Designing a minibinder against a DUF488 domain-containing protein

The surface covered by this 80-residue minibinder ran from a patch of aromatic and aliphatic side chains, across arginine-bearing loops, to a helix rich in charged residues. It belonged to a DUF488 domain-containing protein from Bacilli.

Target sequence: MTIEIQRIYENNQSEGTRILVDRVWPRGISKEDANLDFWLKELAPTTELRKWFNHDPKLYAAFKEKYAKELRDNESQKEAFEKLKSIISNTENDVILLFAAKDEQHNQAVVLQDLLN

Starting binder: NHLNGAGLSYYQQQFYQEMKGVDEENKKRDAKFEKNKKIIKKALAKTKDPKKKKLAKYLLAYGDRLEDEEFDELLKELLQ

Computed backbone of the complex, before any changes:
């Protein structure tokens, strides 16, 4: 079992247990087209952290540390992270963490993948 | 789906409840944002305040990725 990440708008959808990790539903995609098994919106970075990061690659190292701290300290995010780990341990399939951000190297899904490896 | 195990049944049930009406809600959010884009563009064209110009441009570029409460607060600020 592997933990993969994929942008949700990618036409060639990866097979497996498909989990959206954005707080806000991605614009312009239907439930049917998203083809999700789960949506863990409480897992996403807080609004404050997301605004601070603002897609800036220069802030990514600090973003990773701050987001990891949120997942340990914030009750709702902590619970969502435990739910994610439970899903991973109970599936026989690869897990695909889905995100909407255009920067495929500097986003919360990459951080989650790193924390789970 | 590709899931196994009794524990996943519980999470899958929660997921189905969370997804009820999501397409209808997202359609409304998208339509509201398209209306607000027109309002924001008009405000950008009218204002001479550099802070409001910057805010309008931010909302046009990133507004569809903001939570509704945050968007509404910033839109109110723009229109004051």

At the start, the binder's first helix lay against target Phe38, Trp39 and Ile87, and its second against Trp25, Arg27 and Lys31. Its later helices and the loop between them reached target Thr47, Arg50 and His55. Each round tested one or more replacements on the running best. All structures and outcomes here came from computer prediction, not from experiment.

Round 1. N1I left predicted binding unchanged. Asn1, at the binder's tip, had no stable partner, whereas isoleucine rested against target Gly16. Elsewhere, binder Gln12 lost its hydrogen bond to the backbone of target Asp37, which may have offset the gain. The starting design remained the running best.

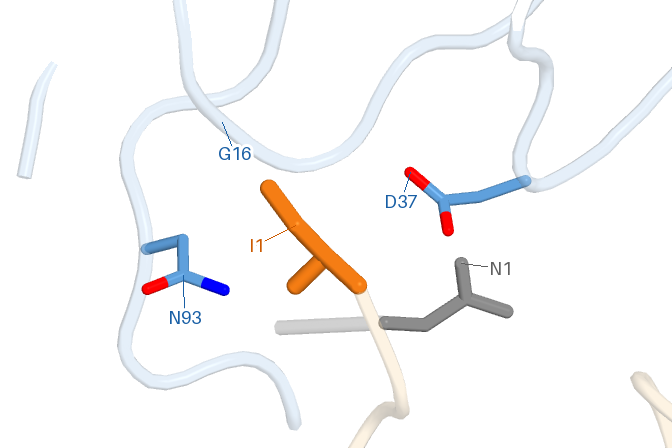
N1I near target Gly16, Asp37 and Asn93, with the old side chain in gray, the new one in orange and target residues in blue. Here and below, any dashes link polar atoms that lie close in one sampled model; the description keeps to bonds found in a majority of the models.

Round 2. L3R/Q12F made no appreciable difference to predicted affinity and was set aside. Binder Leu3, in the opening loop, and Gln12, in helix 1, had both leaned on target Phe38. Arg3 found no lasting contact, while Phe12 only grazed that ring and could not keep the hydrogen bond to target Asp37. Farther away, binder Tyr58 met target Asn54.

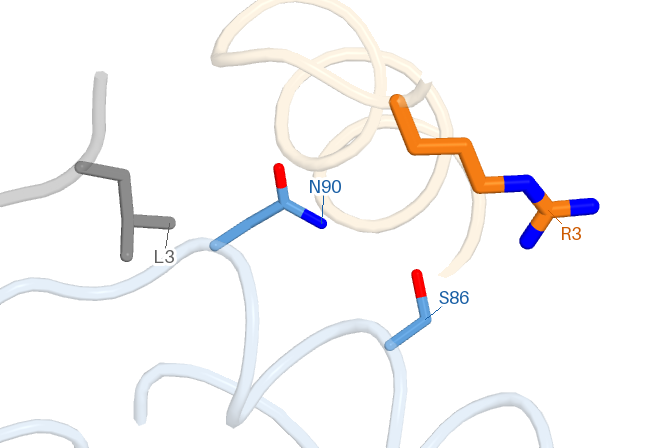
L3R near target Ser86 and Asn90, with the old binder superimposed on the new pose.

Round 3. With R65Q, predicted binding was again unchanged. Arg65, in the loop before binder helix 4, had sat near the similarly charged target Lys102. Glutamine removed that pairing and brushed target Val24 and Arg50, but the hydrogen bond from binder Gln12 disappeared. Relieving the repulsion apparently offered little net benefit, and the replacement was dropped.

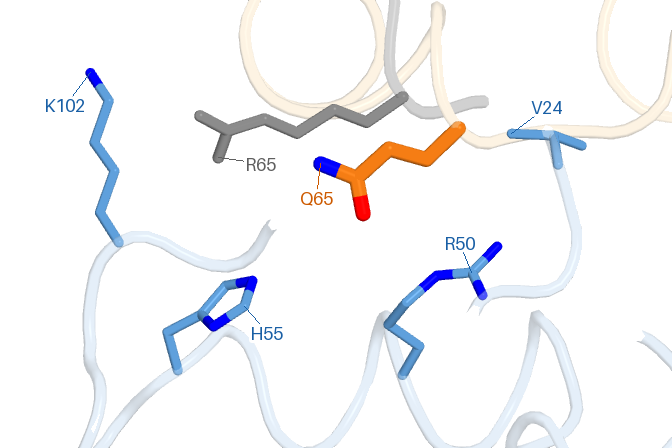
R65Q with target Val24, Arg50, His55 and Lys102.

Round 4. R65Q/E70K was neither favored nor disfavored by the calculation, and was not kept. Binder Gln65 again made only glancing contacts. In helix 4, Glu70 had formed a salt bridge with target Arg50 and touched Lys51, whereas lysine lay against target Thr47 instead. Binder Tyr58 reached target Lys51, and binder Leu3 left target Phe38. The salt bridge seemed dispensable in this setting.

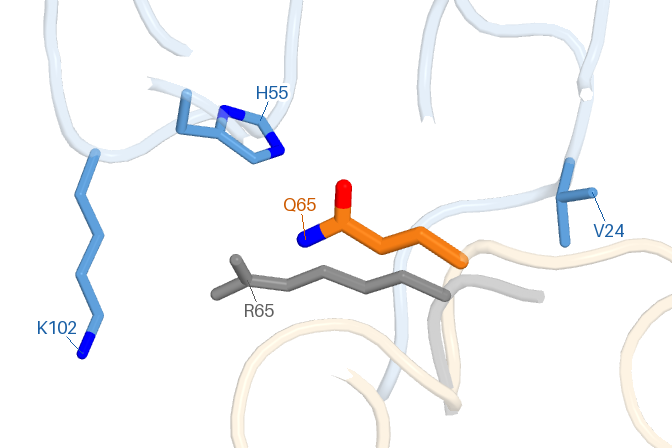
R65Q with target Val24, His55 and Lys102.

Round 5. D30L improved predicted binding and entered the running best. Both aspartate and leucine at this helix 2 position lay against target Arg27, but the aspartate had made no salt bridge. Arginine has a hydrocarbon stem as well as a charged tip, so leucine may have been the better packing partner. Binder Val22, Arg29 and Tyr58 also gained contacts with target Trp39, Val24 and Lys51, respectively.

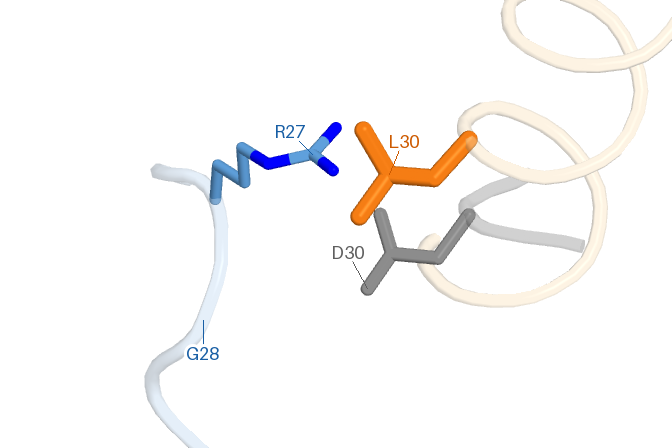
D30L beside target Arg27 and Gly28.

Round 6. L8V/R29D sharply decreased predicted affinity and was discarded. In helix 1, the shorter valine lost target Ile87, kept Asn90 and picked up Phe38. In helix 2, Arg29 had touched target Val24 and hydrogen-bonded to the Trp25 backbone, while aspartate merely skimmed Arg27. Binder Tyr11 and Val22 also lost contacts, although Asn26 and Asp64 gained hydrogen bonds. Either replacement could have caused the decline.

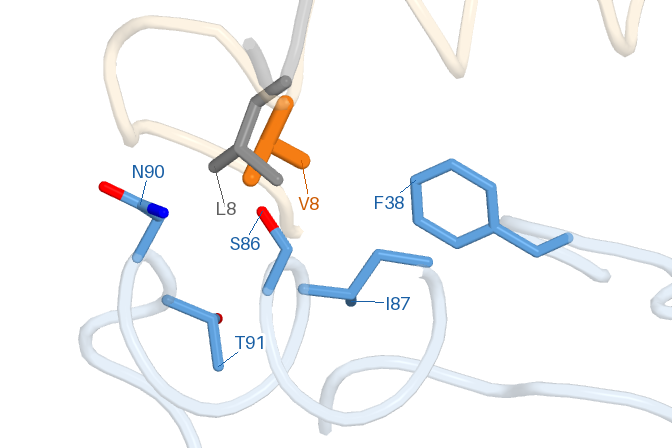
L8V among target Phe38, Ser86, Ile87, Asn90 and Thr91.

Round 7. Y11Q/R29Y was strongly disfavored by the calculation, so the running best stood. Tyr11 in binder helix 1 had covered target Phe38, Lys83, Ser86 and Ile87, while binder Arg29 had held the target's Trp25 backbone. The variant could not be placed reliably, leaving its contacts unknown. As in round 6, a large setback accompanied the removal of Arg29, but neither round isolated it.

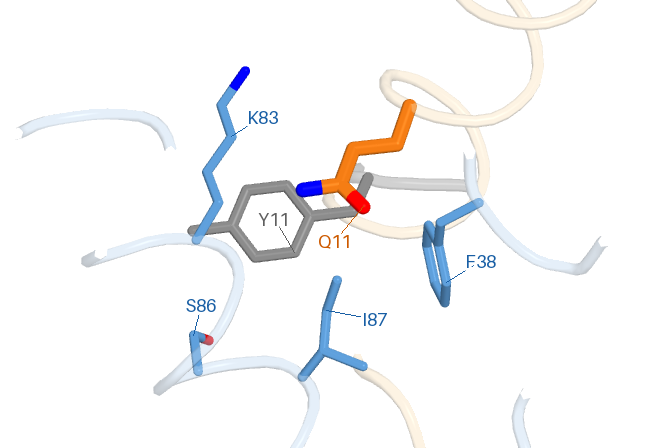
Y11Q with target Phe38, Lys83, Ser86 and Ile87.

Round 8. N4Y/L30K reduced predicted binding and was rejected. Asn4 in the binder's opening loop had lightly touched target Asn90 and Glu92, and tyrosine found no regular partner. Binder Lys30 gave up leucine's contact with target Arg27, plausibly because the two positive charges repelled. Binder Val22 and Asp23 lost packing too, and the effects of the two replacements could not be separated.

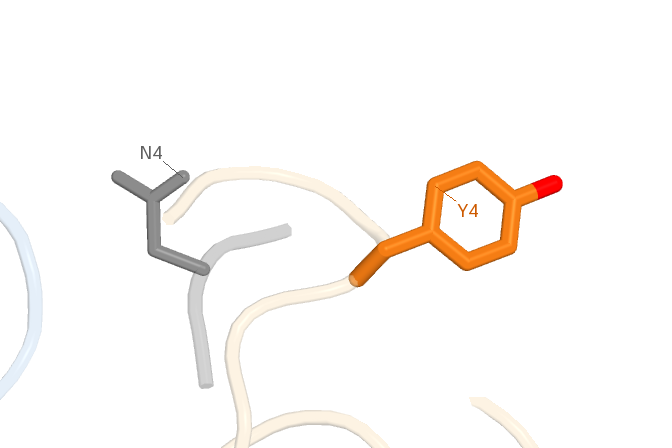
N4Y, with the old binder superimposed on the new pose and no target residue near enough to draw.

Round 9. E18Q/E69A greatly increased predicted affinity, and both replacements were carried forward. Glu18 in helix 1 had scarcely reached target Trp39, whereas glutamine settled against it and hydrogen-bonded to its backbone. An amide can donate a hydrogen bond where a carboxylate cannot, which offers one explanation. Position 69 in helix 4 had no persistent target contact before or after, but nearby binder Glu67 gained a salt bridge with target Lys41, so alanine may have contributed indirectly.

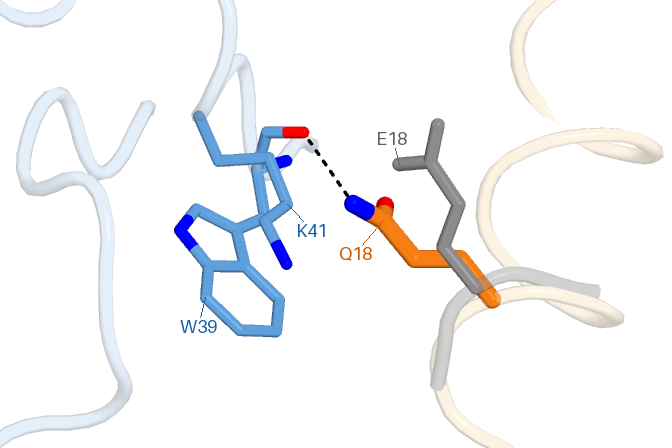
E18Q beside target Trp39 and Lys41.

Round 10. After N26T/R65S, predicted binding stayed level, and the pair was not adopted. Threonine in helix 2 preserved asparagine's contact with target Trp25. Binder Ser65 hydrogen-bonded to target Arg50 through both backbone and side chain, where arginine had made only faint contact. Meanwhile, binder Asp23 let go of target Ser30 and Lys31, perhaps cancelling the benefit.

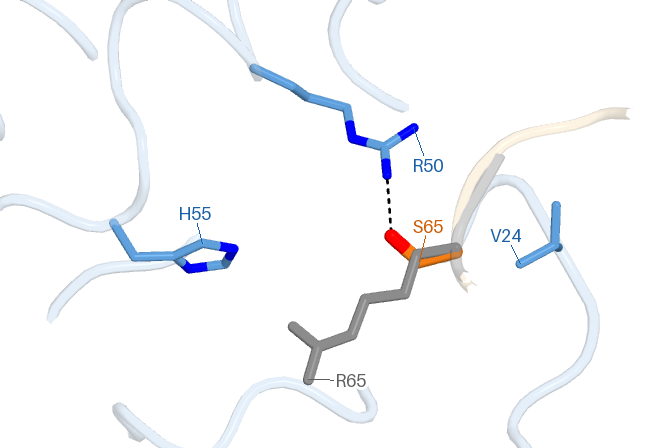
R65S with target Val24, Arg50 and His55.

Round 11. N26T/L66Y was expected to help binding and became part of the running best. Leu66, in the loop before helix 4, had only brushed the target, but the larger tyrosine lay against target Thr47 and Arg50. Binder Tyr58 and the Arg65 backbone gained hydrogen bonds to that same arginine, and binder Leu74 reached target Thr47. On the other side of the binder, Thr26 loosened against target Trp25 and Asp23 again lost its contacts. Comparison with round 10 pointed toward the tyrosine, although it was never tested alone.

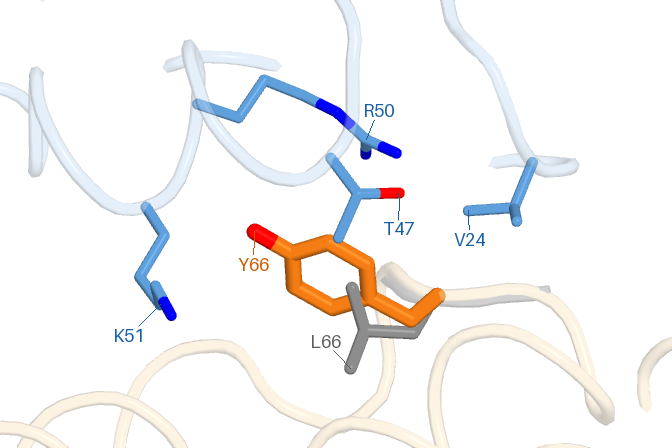
L66Y among target Val24, Thr47, Arg50 and Lys51.

Round 12. Q14E left predicted affinity where it was and was not retained. This helix 1 replacement turned a hydrogen bond with target Lys83 into a salt bridge. Charged groups must shed some water to pair, which may explain why the added charge brought no advantage.

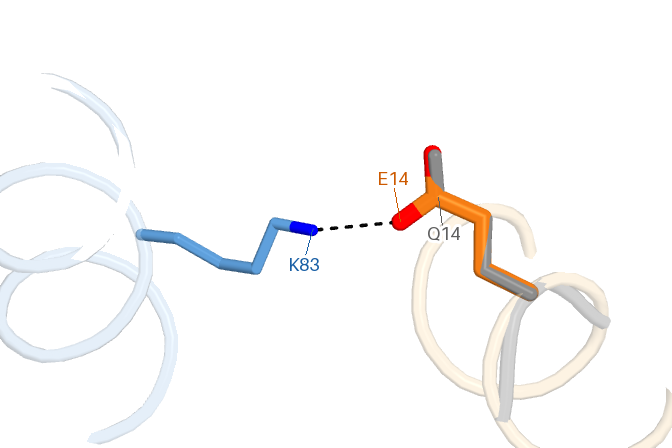
Q14E beside target Lys83.

Round 13. The calculation was indifferent to Y62F. Either ring at this helix 3 position rested on target His55, suggesting that the hydroxyl added little. The running best kept its tyrosine.

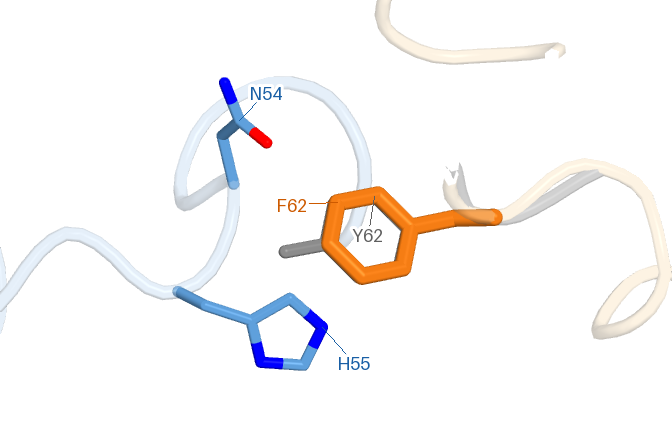
Y62F near target Asn54 and His55.

Round 14. Y11E/R65S was expected to hurt binding and was discarded. Binder Glu11 kept tyrosine's contact with target Phe38 but lost Lys83 and Ile87. Binder Leu8 and Gln12 also lost packing, and Glu70 lost its salt bridge to target Arg50. Serine bonded to that arginine as it had in the neutral round 10, so a charge beside the hydrophobic patch was the likelier cause.

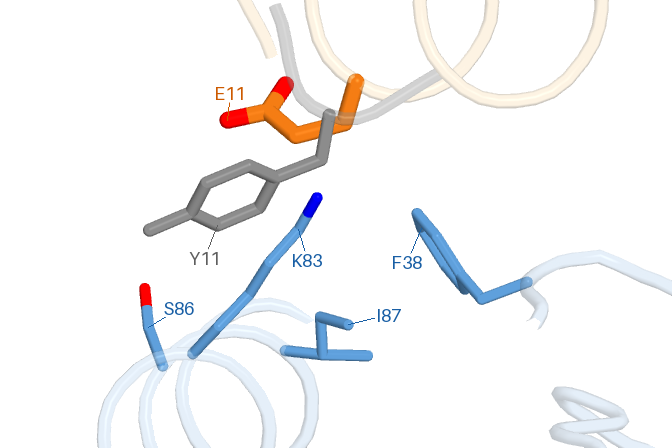
Y11E with target Phe38, Lys83, Ser86 and Ile87.

Round 15. Predicted binding was unchanged by Y11V, which was not carried forward. Like glutamate, valine retained only target Phe38, while binder Glu70 gained a salt bridge with target Arg23. Tyrosine's wider reach therefore seemed optional. Alongside the glutamine and glutamate variants, this suggested that hydrophobic character mattered more here than size.

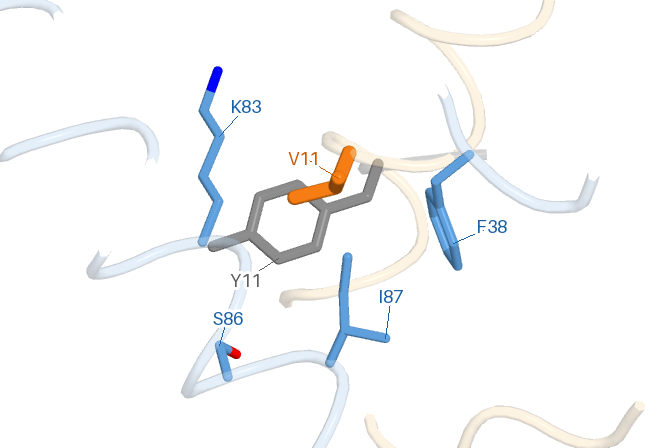
Y11V with target Phe38, Lys83, Ser86 and Ile87.

Round 16. Y58K severely reduced predicted binding and was rejected. Tyr58 in helix 3 had hydrogen-bonded to the backbone of target Arg50 and lain against Lys51 and Asn54. No trustworthy binding arrangement emerged for the variant. Losing the ring and hydroxyl while adding a positive charge beside two basic target residues was a plausible cause.

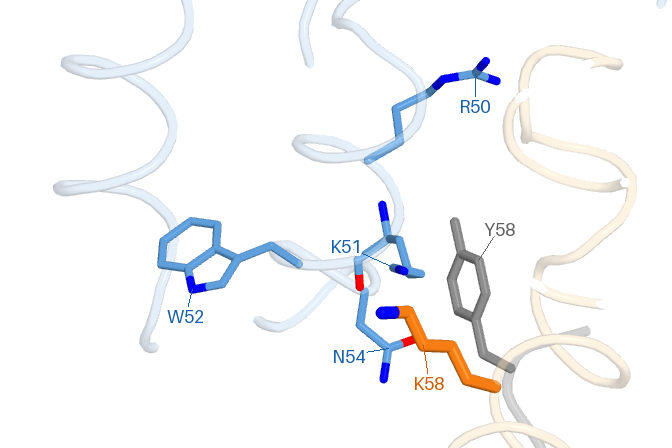
Y58K near target Arg50, Lys51, Trp52 and Asn54, with the variant superimposed on the earlier design's pose.

The best design overall came from round 11 and carried E18Q/N26T/D30L/L66Y/E69A. Its predicted binding was greatly improved over the start, and its interface was modelled with confidence.

Final binder: NHLNGAGLSYYQQQFYQQMKGVDEETKKRLAKFEKNKKIIKKALAKTKDPKKKKLAKYLLAYGDRYEDAEFDELLKELLQ

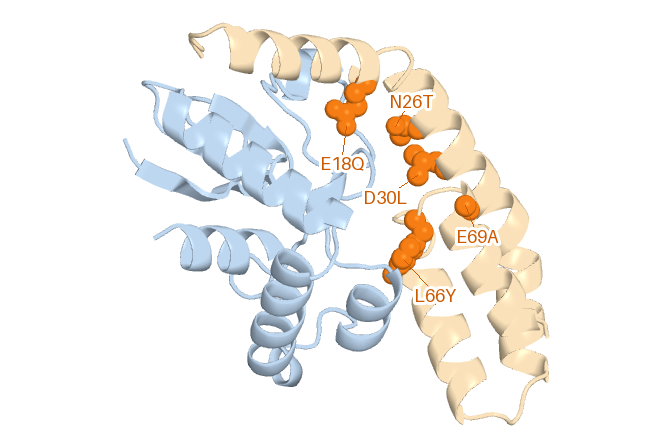
The final complex, with the target in pale blue, the binder in pale orange and side chains that differ from the start as orange spheres.

The predictions favored a binder that covered the target's Phe38, Trp39 and Ile87 patch with hydrophobic side chains at positions 8, 11 and 15, and met target Trp25 with Met19 and Val22, though positions 15, 19 and 22 were never varied. They preferred leucine at binder position 30 against target Arg27, and tyrosine at 58 beside target Arg50 and Lys51. Paired replacements also supported an amide at 18 for target Trp39, arginine at 29 for the target's Trp25 backbone, and an aromatic ring at 66 over target Thr47 and Arg50. Binder positions 14, 62 and 65 tolerated the alternatives tried. The changes to avoid were lysine at 58 and, less certainly, lysine at 30, glutamine or glutamate at 11, and the loss of binder Arg29.